# Fitting a helical minibinder to a DUF35 protein

An exposed stretch of β-sheet poses a mixed chemical problem. Its hydrophobic side chains favor burial, but any backbone group covered along with them needs a partner to replace water. The site considered here, on a DUF35 domain-containing protein from Pseudomonadota, adds several positively charged arginines, and a small helical binder must accommodate all of this at once.

Target sequence: MATDTRFDGPGPDAQYLQALQERRLMLQHCEDCAAVRFPPALVCRACGSPRLQWRASPGLGSVYSLTTVRDRAGDYNVALVDLEGGARMMSRVEDVAPDAVRIGQRVRARIVAGEEPFVVFAPAEGDAP

Starting binder sequence: QTYKERMAEGIRERLSGEYREVGLEMMDDFFEQAQDGGMSPRQKLKMFDVHMQIVMDRIEELKQ

All structures and binding outcomes here come from computed models of the complex, not from measurement. Each mutant is built on the current lead, the best binder so far, and compared with it.

## 1. Position 54

Modelling puts glutamate in place of Ile54 far below the starting design. The isoleucine, on binder helix 3, rests against target Ser65, Leu66, Thr67 and Val78, with a backbone hydrogen bond to Ser65. The mutant cannot be placed reliably, probably because burying a charge on this uncharged patch is costly.

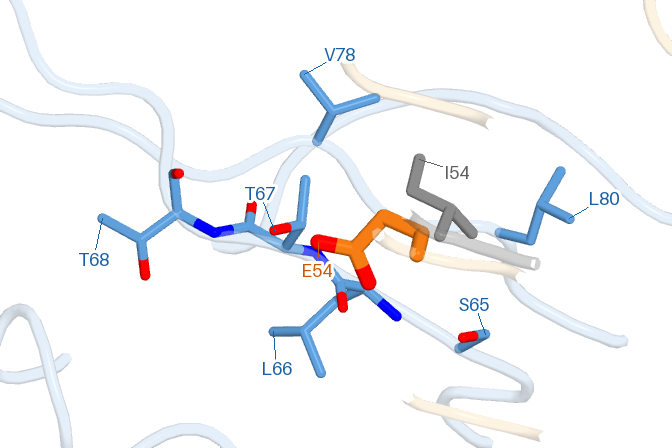
Glutamate (orange) in place of Ile54 (gray), overlaid on the earlier pose, with target residues including Ser65, Leu66, Thr67 and Val78 in blue. These views use one predicted model apiece and draw its polar contacts as dashes; the text counts only contacts that most of the models share.

## 2. Positions 34 and 36

With methionine in place of Ala34 and glycine in place of Asp36, predicted recognition of the target improves. On helix 2, Asp36 gives up a contact with target Pro39 and a salt bridge to target Arg45, and neither new residue engages the target steadily. Binder Phe30 also leaves target Leu80. These contacts do not explain the gain, and neither substitution can be credited alone. Both carry forward.

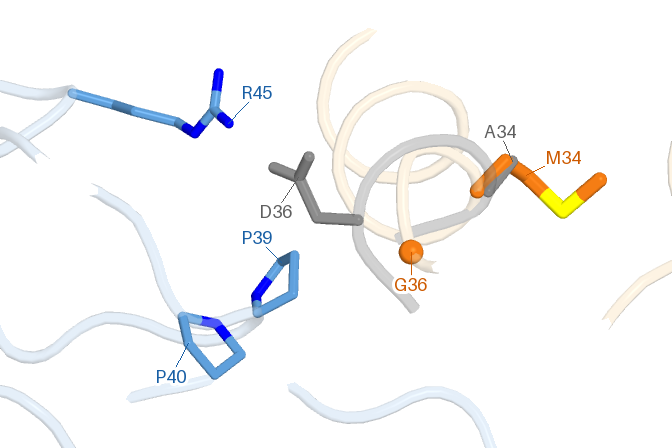
Methionine and glycine in place of Ala34 and Asp36, with target Pro39, Pro40 and Arg45.

## 3. Position 58

With tyrosine in place of Arg58, the binder is expected to show a large loss in affinity. The arginine, on helix 3, lies against target Tyr64 and Ser65 and hydrogen-bonds to the Tyr64 backbone. No dependable complex emerges for the mutant, suggesting that a rigid ring substitutes poorly for this long, flexible donor.

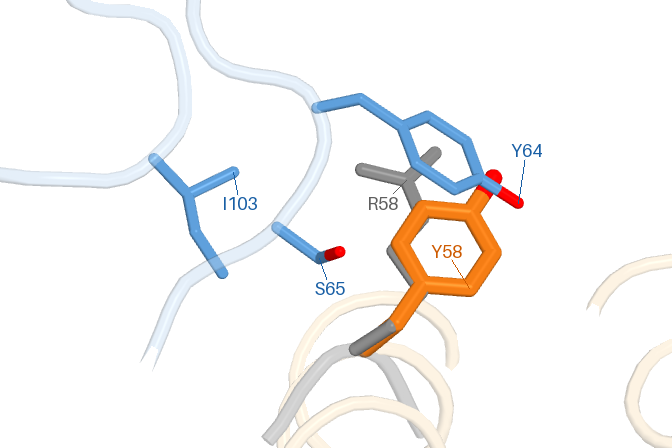
Tyrosine in place of Arg58, with target Tyr64, Ser65 and Ile103.

## 4. Position 32

Leucine in place of Glu32 renders the binder less potent in the model. This helix 2 position still touches target Arg45 but loses its salt bridge to target Arg37. The charge pair seems to be worth more than the contact that appears between binder Met34 and target Met90.

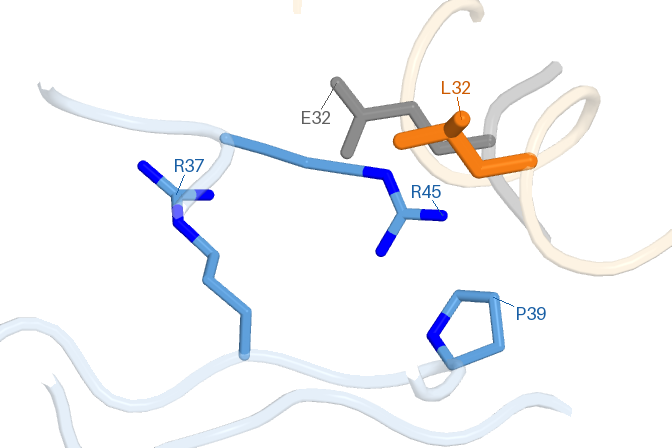
Leucine in place of Glu32, with target Arg37, Pro39 and Arg45.

## 5. Positions 51 and 58

The prediction ranks valine in place of His51, together with glutamine in place of Arg58, far below the current lead. His51 only grazes target Met90, whereas Arg58 bonds to the backbone of target Tyr64. The mutant has no trustworthy binding arrangement. Losing the arginine is a plausible cause, given mutant 3, but the two effects are not separated.

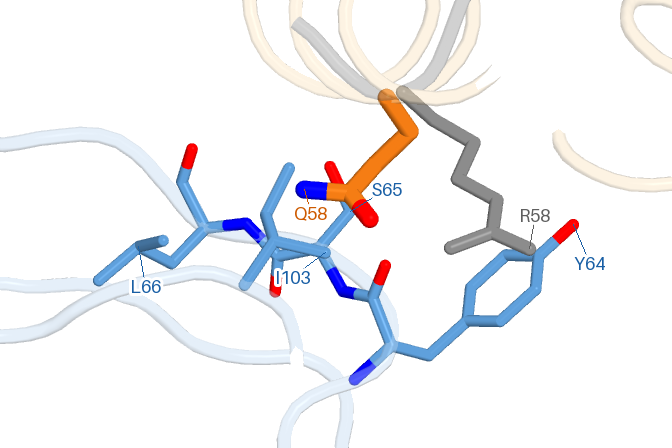
Glutamine in place of Arg58, overlaid on the earlier pose, with target Tyr64, Ser65, Leu66 and Ile103.

## 6. Position 57

In the mutant with asparagine in place of Asp57, computed recognition is better than in the current lead. The aspartate, on helix 3, merely brushes target Ser65, Leu66, Thr67 and Ile103, while asparagine forms a hydrogen bond to the Leu66 backbone. An amide can both donate and accept, which probably suits an exposed strand better than a carboxylate does. Asn57 is kept.

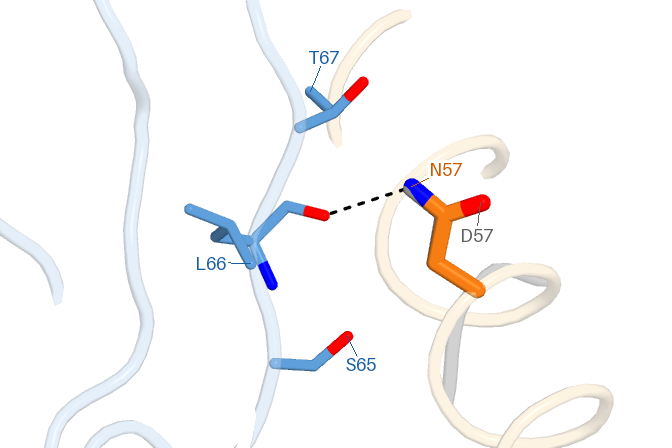
Asparagine in place of Asp57, with target Ser65, Leu66 and Thr67.

## 7. Position 53

With tyrosine in place of Gln53, expected affinity is about equal to that of the current lead. Both residues reach from helix 3 to target Thr67, but only glutamine hydrogen-bonds to it. Either that bond adds little or the ring makes up for it. Gln53 stays.

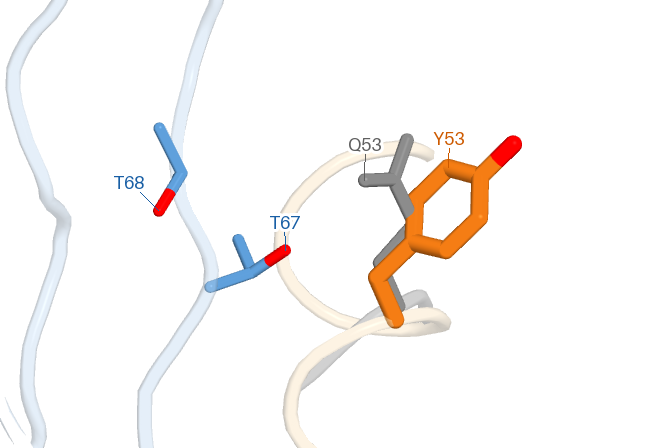
Tyrosine in place of Gln53, with target Thr67 and Thr68.

## 8. Position 61

Aspartate in place of Glu61 leaves predicted binding potency essentially unchanged. Near the end of helix 3, the shorter acid still meets target Ile103, so the extra methylene appears unnecessary for this contact. The current lead keeps glutamate.

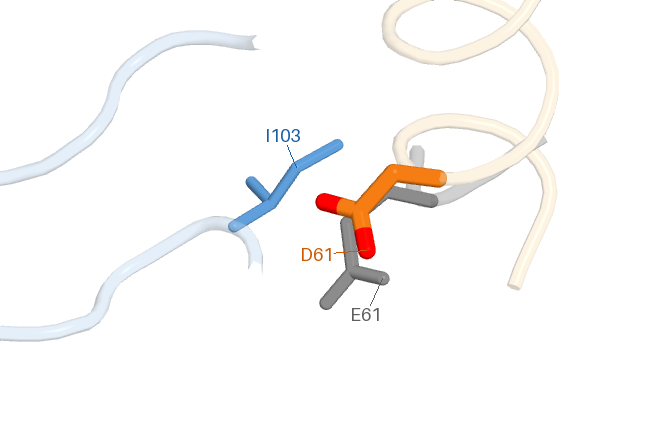
Aspartate in place of Glu61, with target Ile103.

## 9. Position 37

Modelling places methionine in place of Gly37 above the current lead. The glycine has no lasting target contact, and methionine reaches target Met90 only lightly. Binder Gln33 gains contact with target Met89, while binder Asp29 loses its salt bridge to target Arg88. Better hydrophobic coverage may help, as may a steadier helix 2, since methionine favors helices more than glycine does. Met37 carries forward.

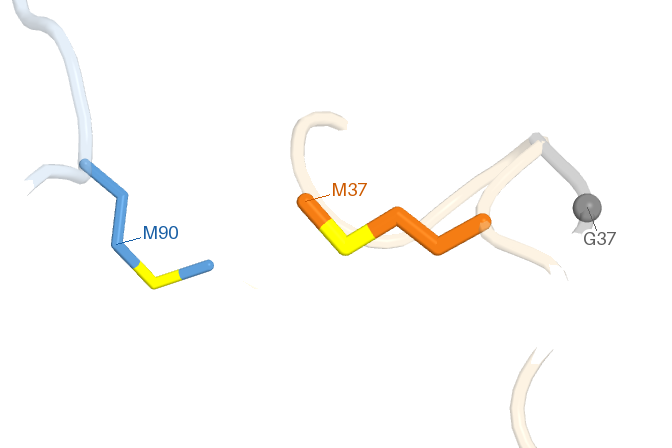
Methionine in place of Gly37, with target Met90.

## 10. Positions 54 and 57

With glutamine in place of Ile54 and tyrosine in place of Asn57, predicted recognition is far poorer. In the current lead, Ile54 covers target Ser65 through Thr67, Val78 and Leu80, and Asn57 bonds to the target Leu66 backbone. The model finds no convincing fit for the mutant. Added polarity at 54, bulk at 57, or both could be responsible.

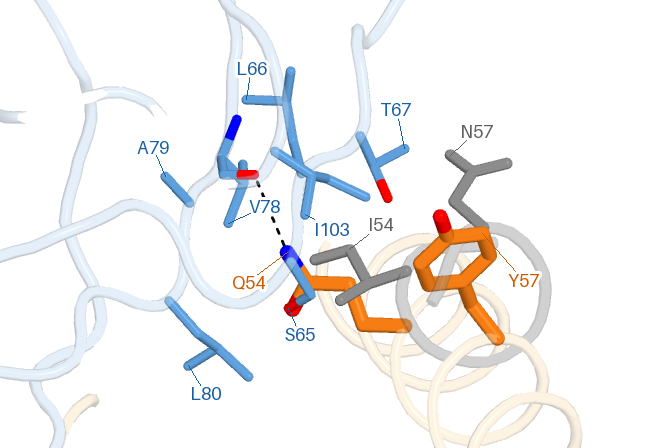
Glutamine and tyrosine in place of Ile54 and Asn57, with target residues including Ser65, Leu66, Thr67, Val78 and Leu80.

## 11. Position 58

With tyrosine in place of Arg58, now alongside Asn57 and Met37, a large loss in affinity is again predicted. This time the contacts can be read. Tyrosine keeps the packing against target Tyr64 and Ser65 and the backbone hydrogen bond to Ser65, but loses the bond to the Tyr64 backbone. That bond is probably important, since even a restored salt bridge from binder Asp29 to target Arg88 does not compensate.

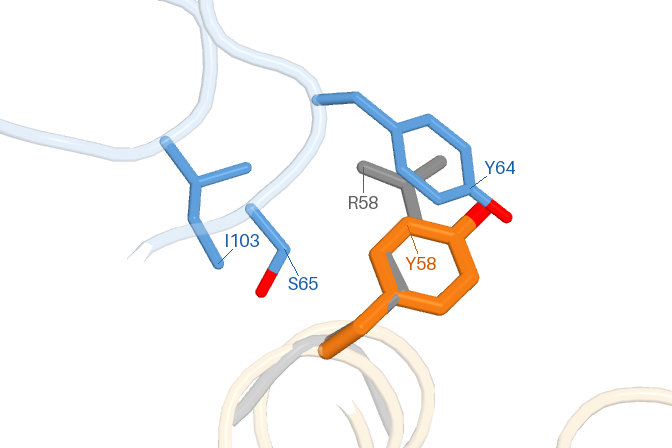
Tyrosine in place of Arg58, with target Tyr64, Ser65 and Ile103.

## 12. Position 50

Phenylalanine in place of Val50 makes for a weaker binder in the prediction. Valine, on helix 3, nestles against target Val69 and Val78, whereas the ring meets Thr67 and Val69 and leaves Val78. Binder Glu32 also loses contact with target Pro39. A compact side chain seems to fit the two target valines better.

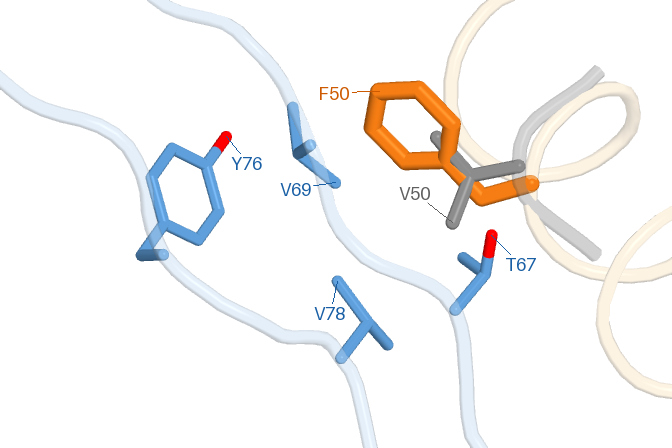
Phenylalanine in place of Val50, with target Thr67, Val69, Tyr76 and Val78.

## 13. Position 53

The calculation puts arginine in place of Gln53 roughly level with the current lead. Like tyrosine, arginine touches target Thr67 without hydrogen-bonding to it. Two such different replacements suggest that the bond is dispensable. Gln53 is retained.

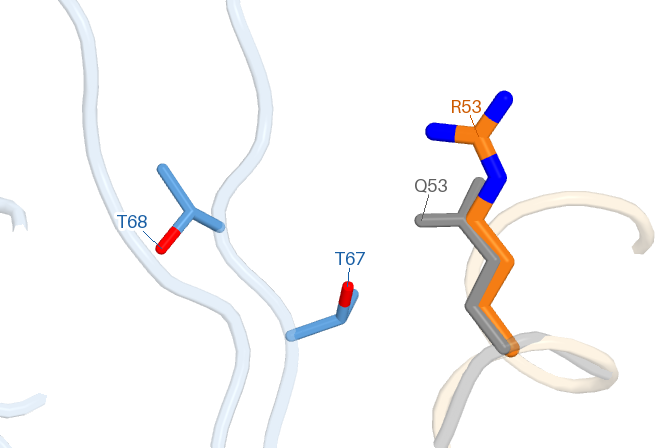
Arginine in place of Gln53, with target Thr67 and Thr68.

## 14. Position 41

In the mutant with glutamate in place of Pro41, modelled recognition improves. Neither residue, at the start of helix 3, holds a target contact. Elsewhere, binder Asp29 gains packing and a salt bridge with target Arg88, and binder Phe30 returns to target Leu80. Binder Glu32 and Met47 lose contact with target Pro39 and Met90, respectively, and binder Gln53 loses its hydrogen bond to target Thr67. The benefit is presumably indirect, perhaps through a shift in how the helices sit. Glu41 is kept.

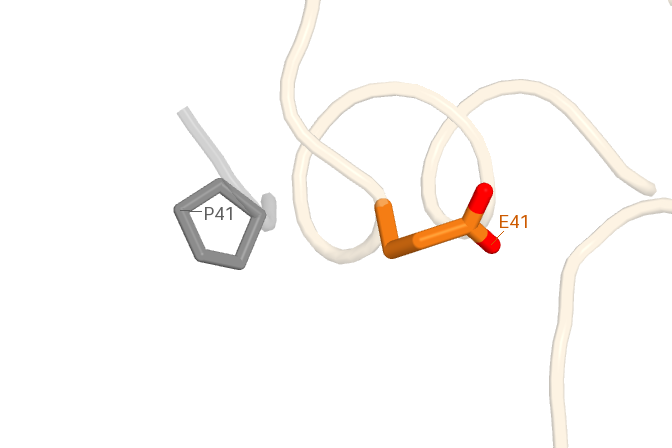
Glutamate in place of Pro41, with the earlier binder overlaid on the new pose and no target residue near enough to draw.

## 15. Position 29

With glutamate in place of Asp29, the binder is expected to have much the same affinity. Aspartate, on helix 2, pairs with target Arg45 and Arg88. Glutamate keeps only Arg88, while binder Gln33 picks up target Pro39. Either acid appears adequate, and Asp29 stays.

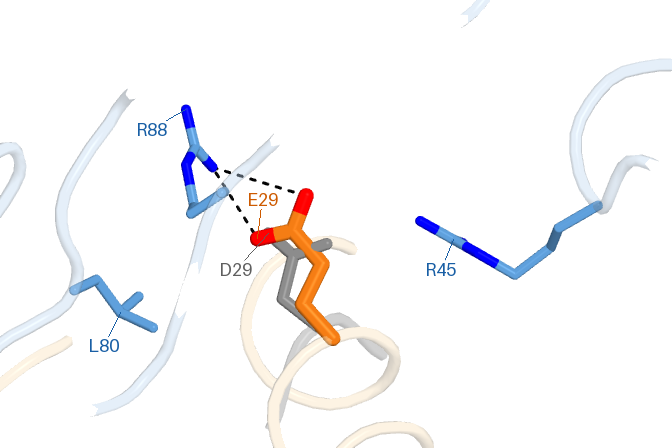
Glutamate in place of Asp29, with target Arg45, Leu80 and Arg88.

## 16. Positions 28 and 61

Isoleucine in place of Asp28, combined with arginine in place of Glu61, lowers predicted potency. Position 28 loses a glancing contact with target Arg45, while Arg61 stays on target Ile103 and adds a hydrogen bond to its backbone. Binder Met26 and Gln33 gain target Leu80 and Pro39, respectively, but binder Asp29 loses its packing against target Arg88. Removing acids near an arginine-rich site may be costly, although neither substitution is tested alone.

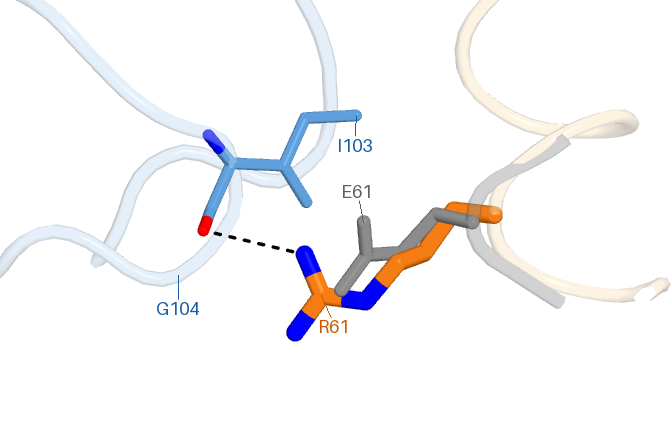
Arginine in place of Glu61, with target Ile103 and Gly104.

## 17. Positions 30 and 33

Modelling ranks methionine in place of Phe30, with asparagine in place of Gln33, about even with the current lead. Position 30 still covers target Leu80 and Met90. Position 33 still meets target Phe38, Met89 and Met90 and bonds to the backbone of Arg88 and Met90. Preserving a hydrophobe and an amide on helix 2 likely explains the tolerance. Neither substitution is adopted.

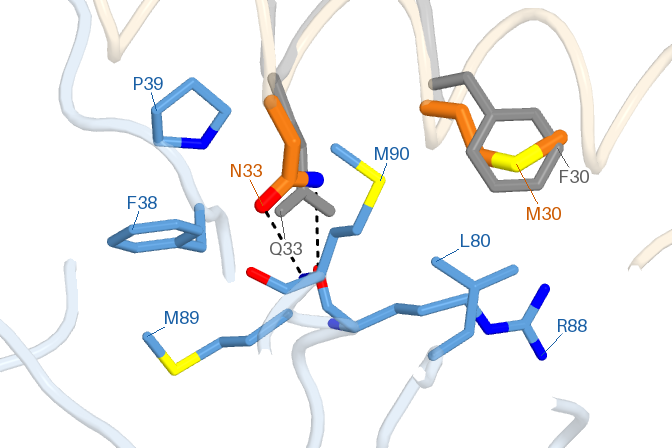
Methionine and asparagine in place of Phe30 and Gln33, with target residues including Phe38, Leu80, Arg88, Met89 and Met90.

## 18. Position 61

With aspartate in place of Glu61 in this later background, computed recognition again roughly matches the current lead. Contact with target Ile103 persists, supporting the idea that either length of acid serves. Glu61 remains.

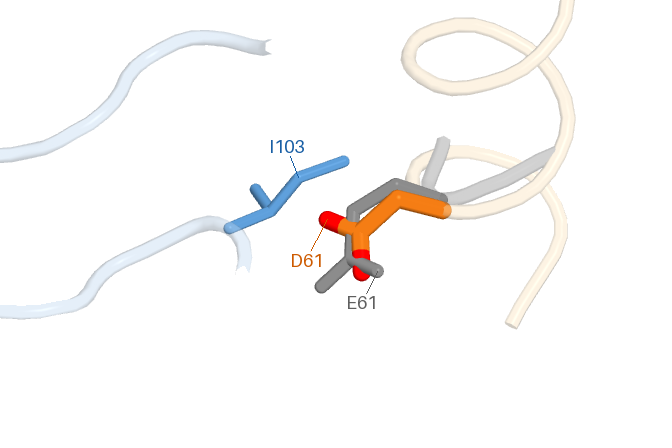
Aspartate in place of Glu61, with target Ile103.

## 19. Position 22

With isoleucine in place of Val22, no clear change in affinity is predicted. Both side chains only skim target Tyr64 from helix 2, so the added carbon probably buries little surface. Val22 stays.

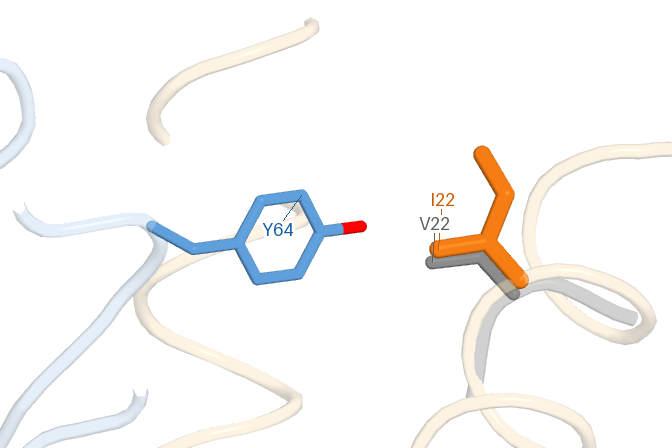
Isoleucine in place of Val22, with target Tyr64.

## What this target wants from a binder

The best design overall is mutant 14, which carries Met34, Gly36, Met37, Glu41 and Asn57. Its interface is modelled with confidence, and its predicted binding is far better than that of the starting design.

Final binder sequence: QTYKERMAEGIRERLSGEYREVGLEMMDDFFEQMQGMGMSERQKLKMFDVHMQIVMNRIEELKQ

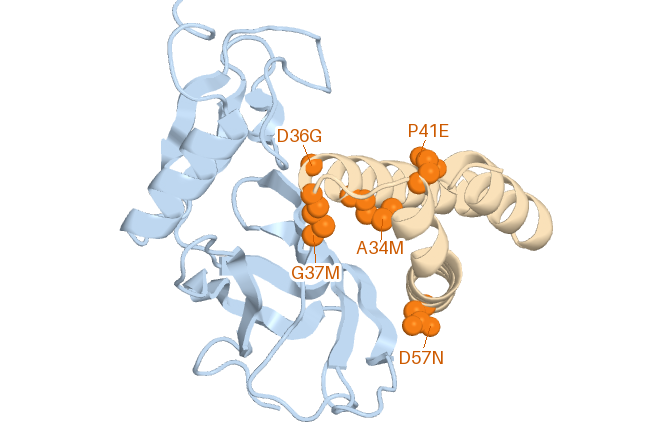
The final complex, with the target pale blue, the binder pale orange and side chains that differ from the start as orange spheres.

On binder helix 3, the predictions favor compact hydrophobes beside groups that bond to the target backbone. Val50 and Ile54 cover the surface around target Val69 and Val78, while the Asn57 amide and the long Arg58 side chain reach the backbone of target Leu66 and Tyr64, respectively.

On helix 2, they favor a hydrophobe at 30 over target Leu80 and Met90, methionine at 37 beside Met90, and an amide at 33 for the backbone of target Arg88 and Met90. Acids at 29 and 32 complement the target arginines. Binder Met26 rests on target Tyr64, though no alternative is tested. Glu41 and the Met34–Gly36 pair are favored without steady contacts of their own.

Binder positions 22 and 53 tolerate the replacements tried, and 61 accepts either acid. The predictions argue against polar or charged residues at 54, replacing Arg58, a bulky ring at 50, a hydrophobe at 32, and combining isoleucine at 28 with arginine at 61.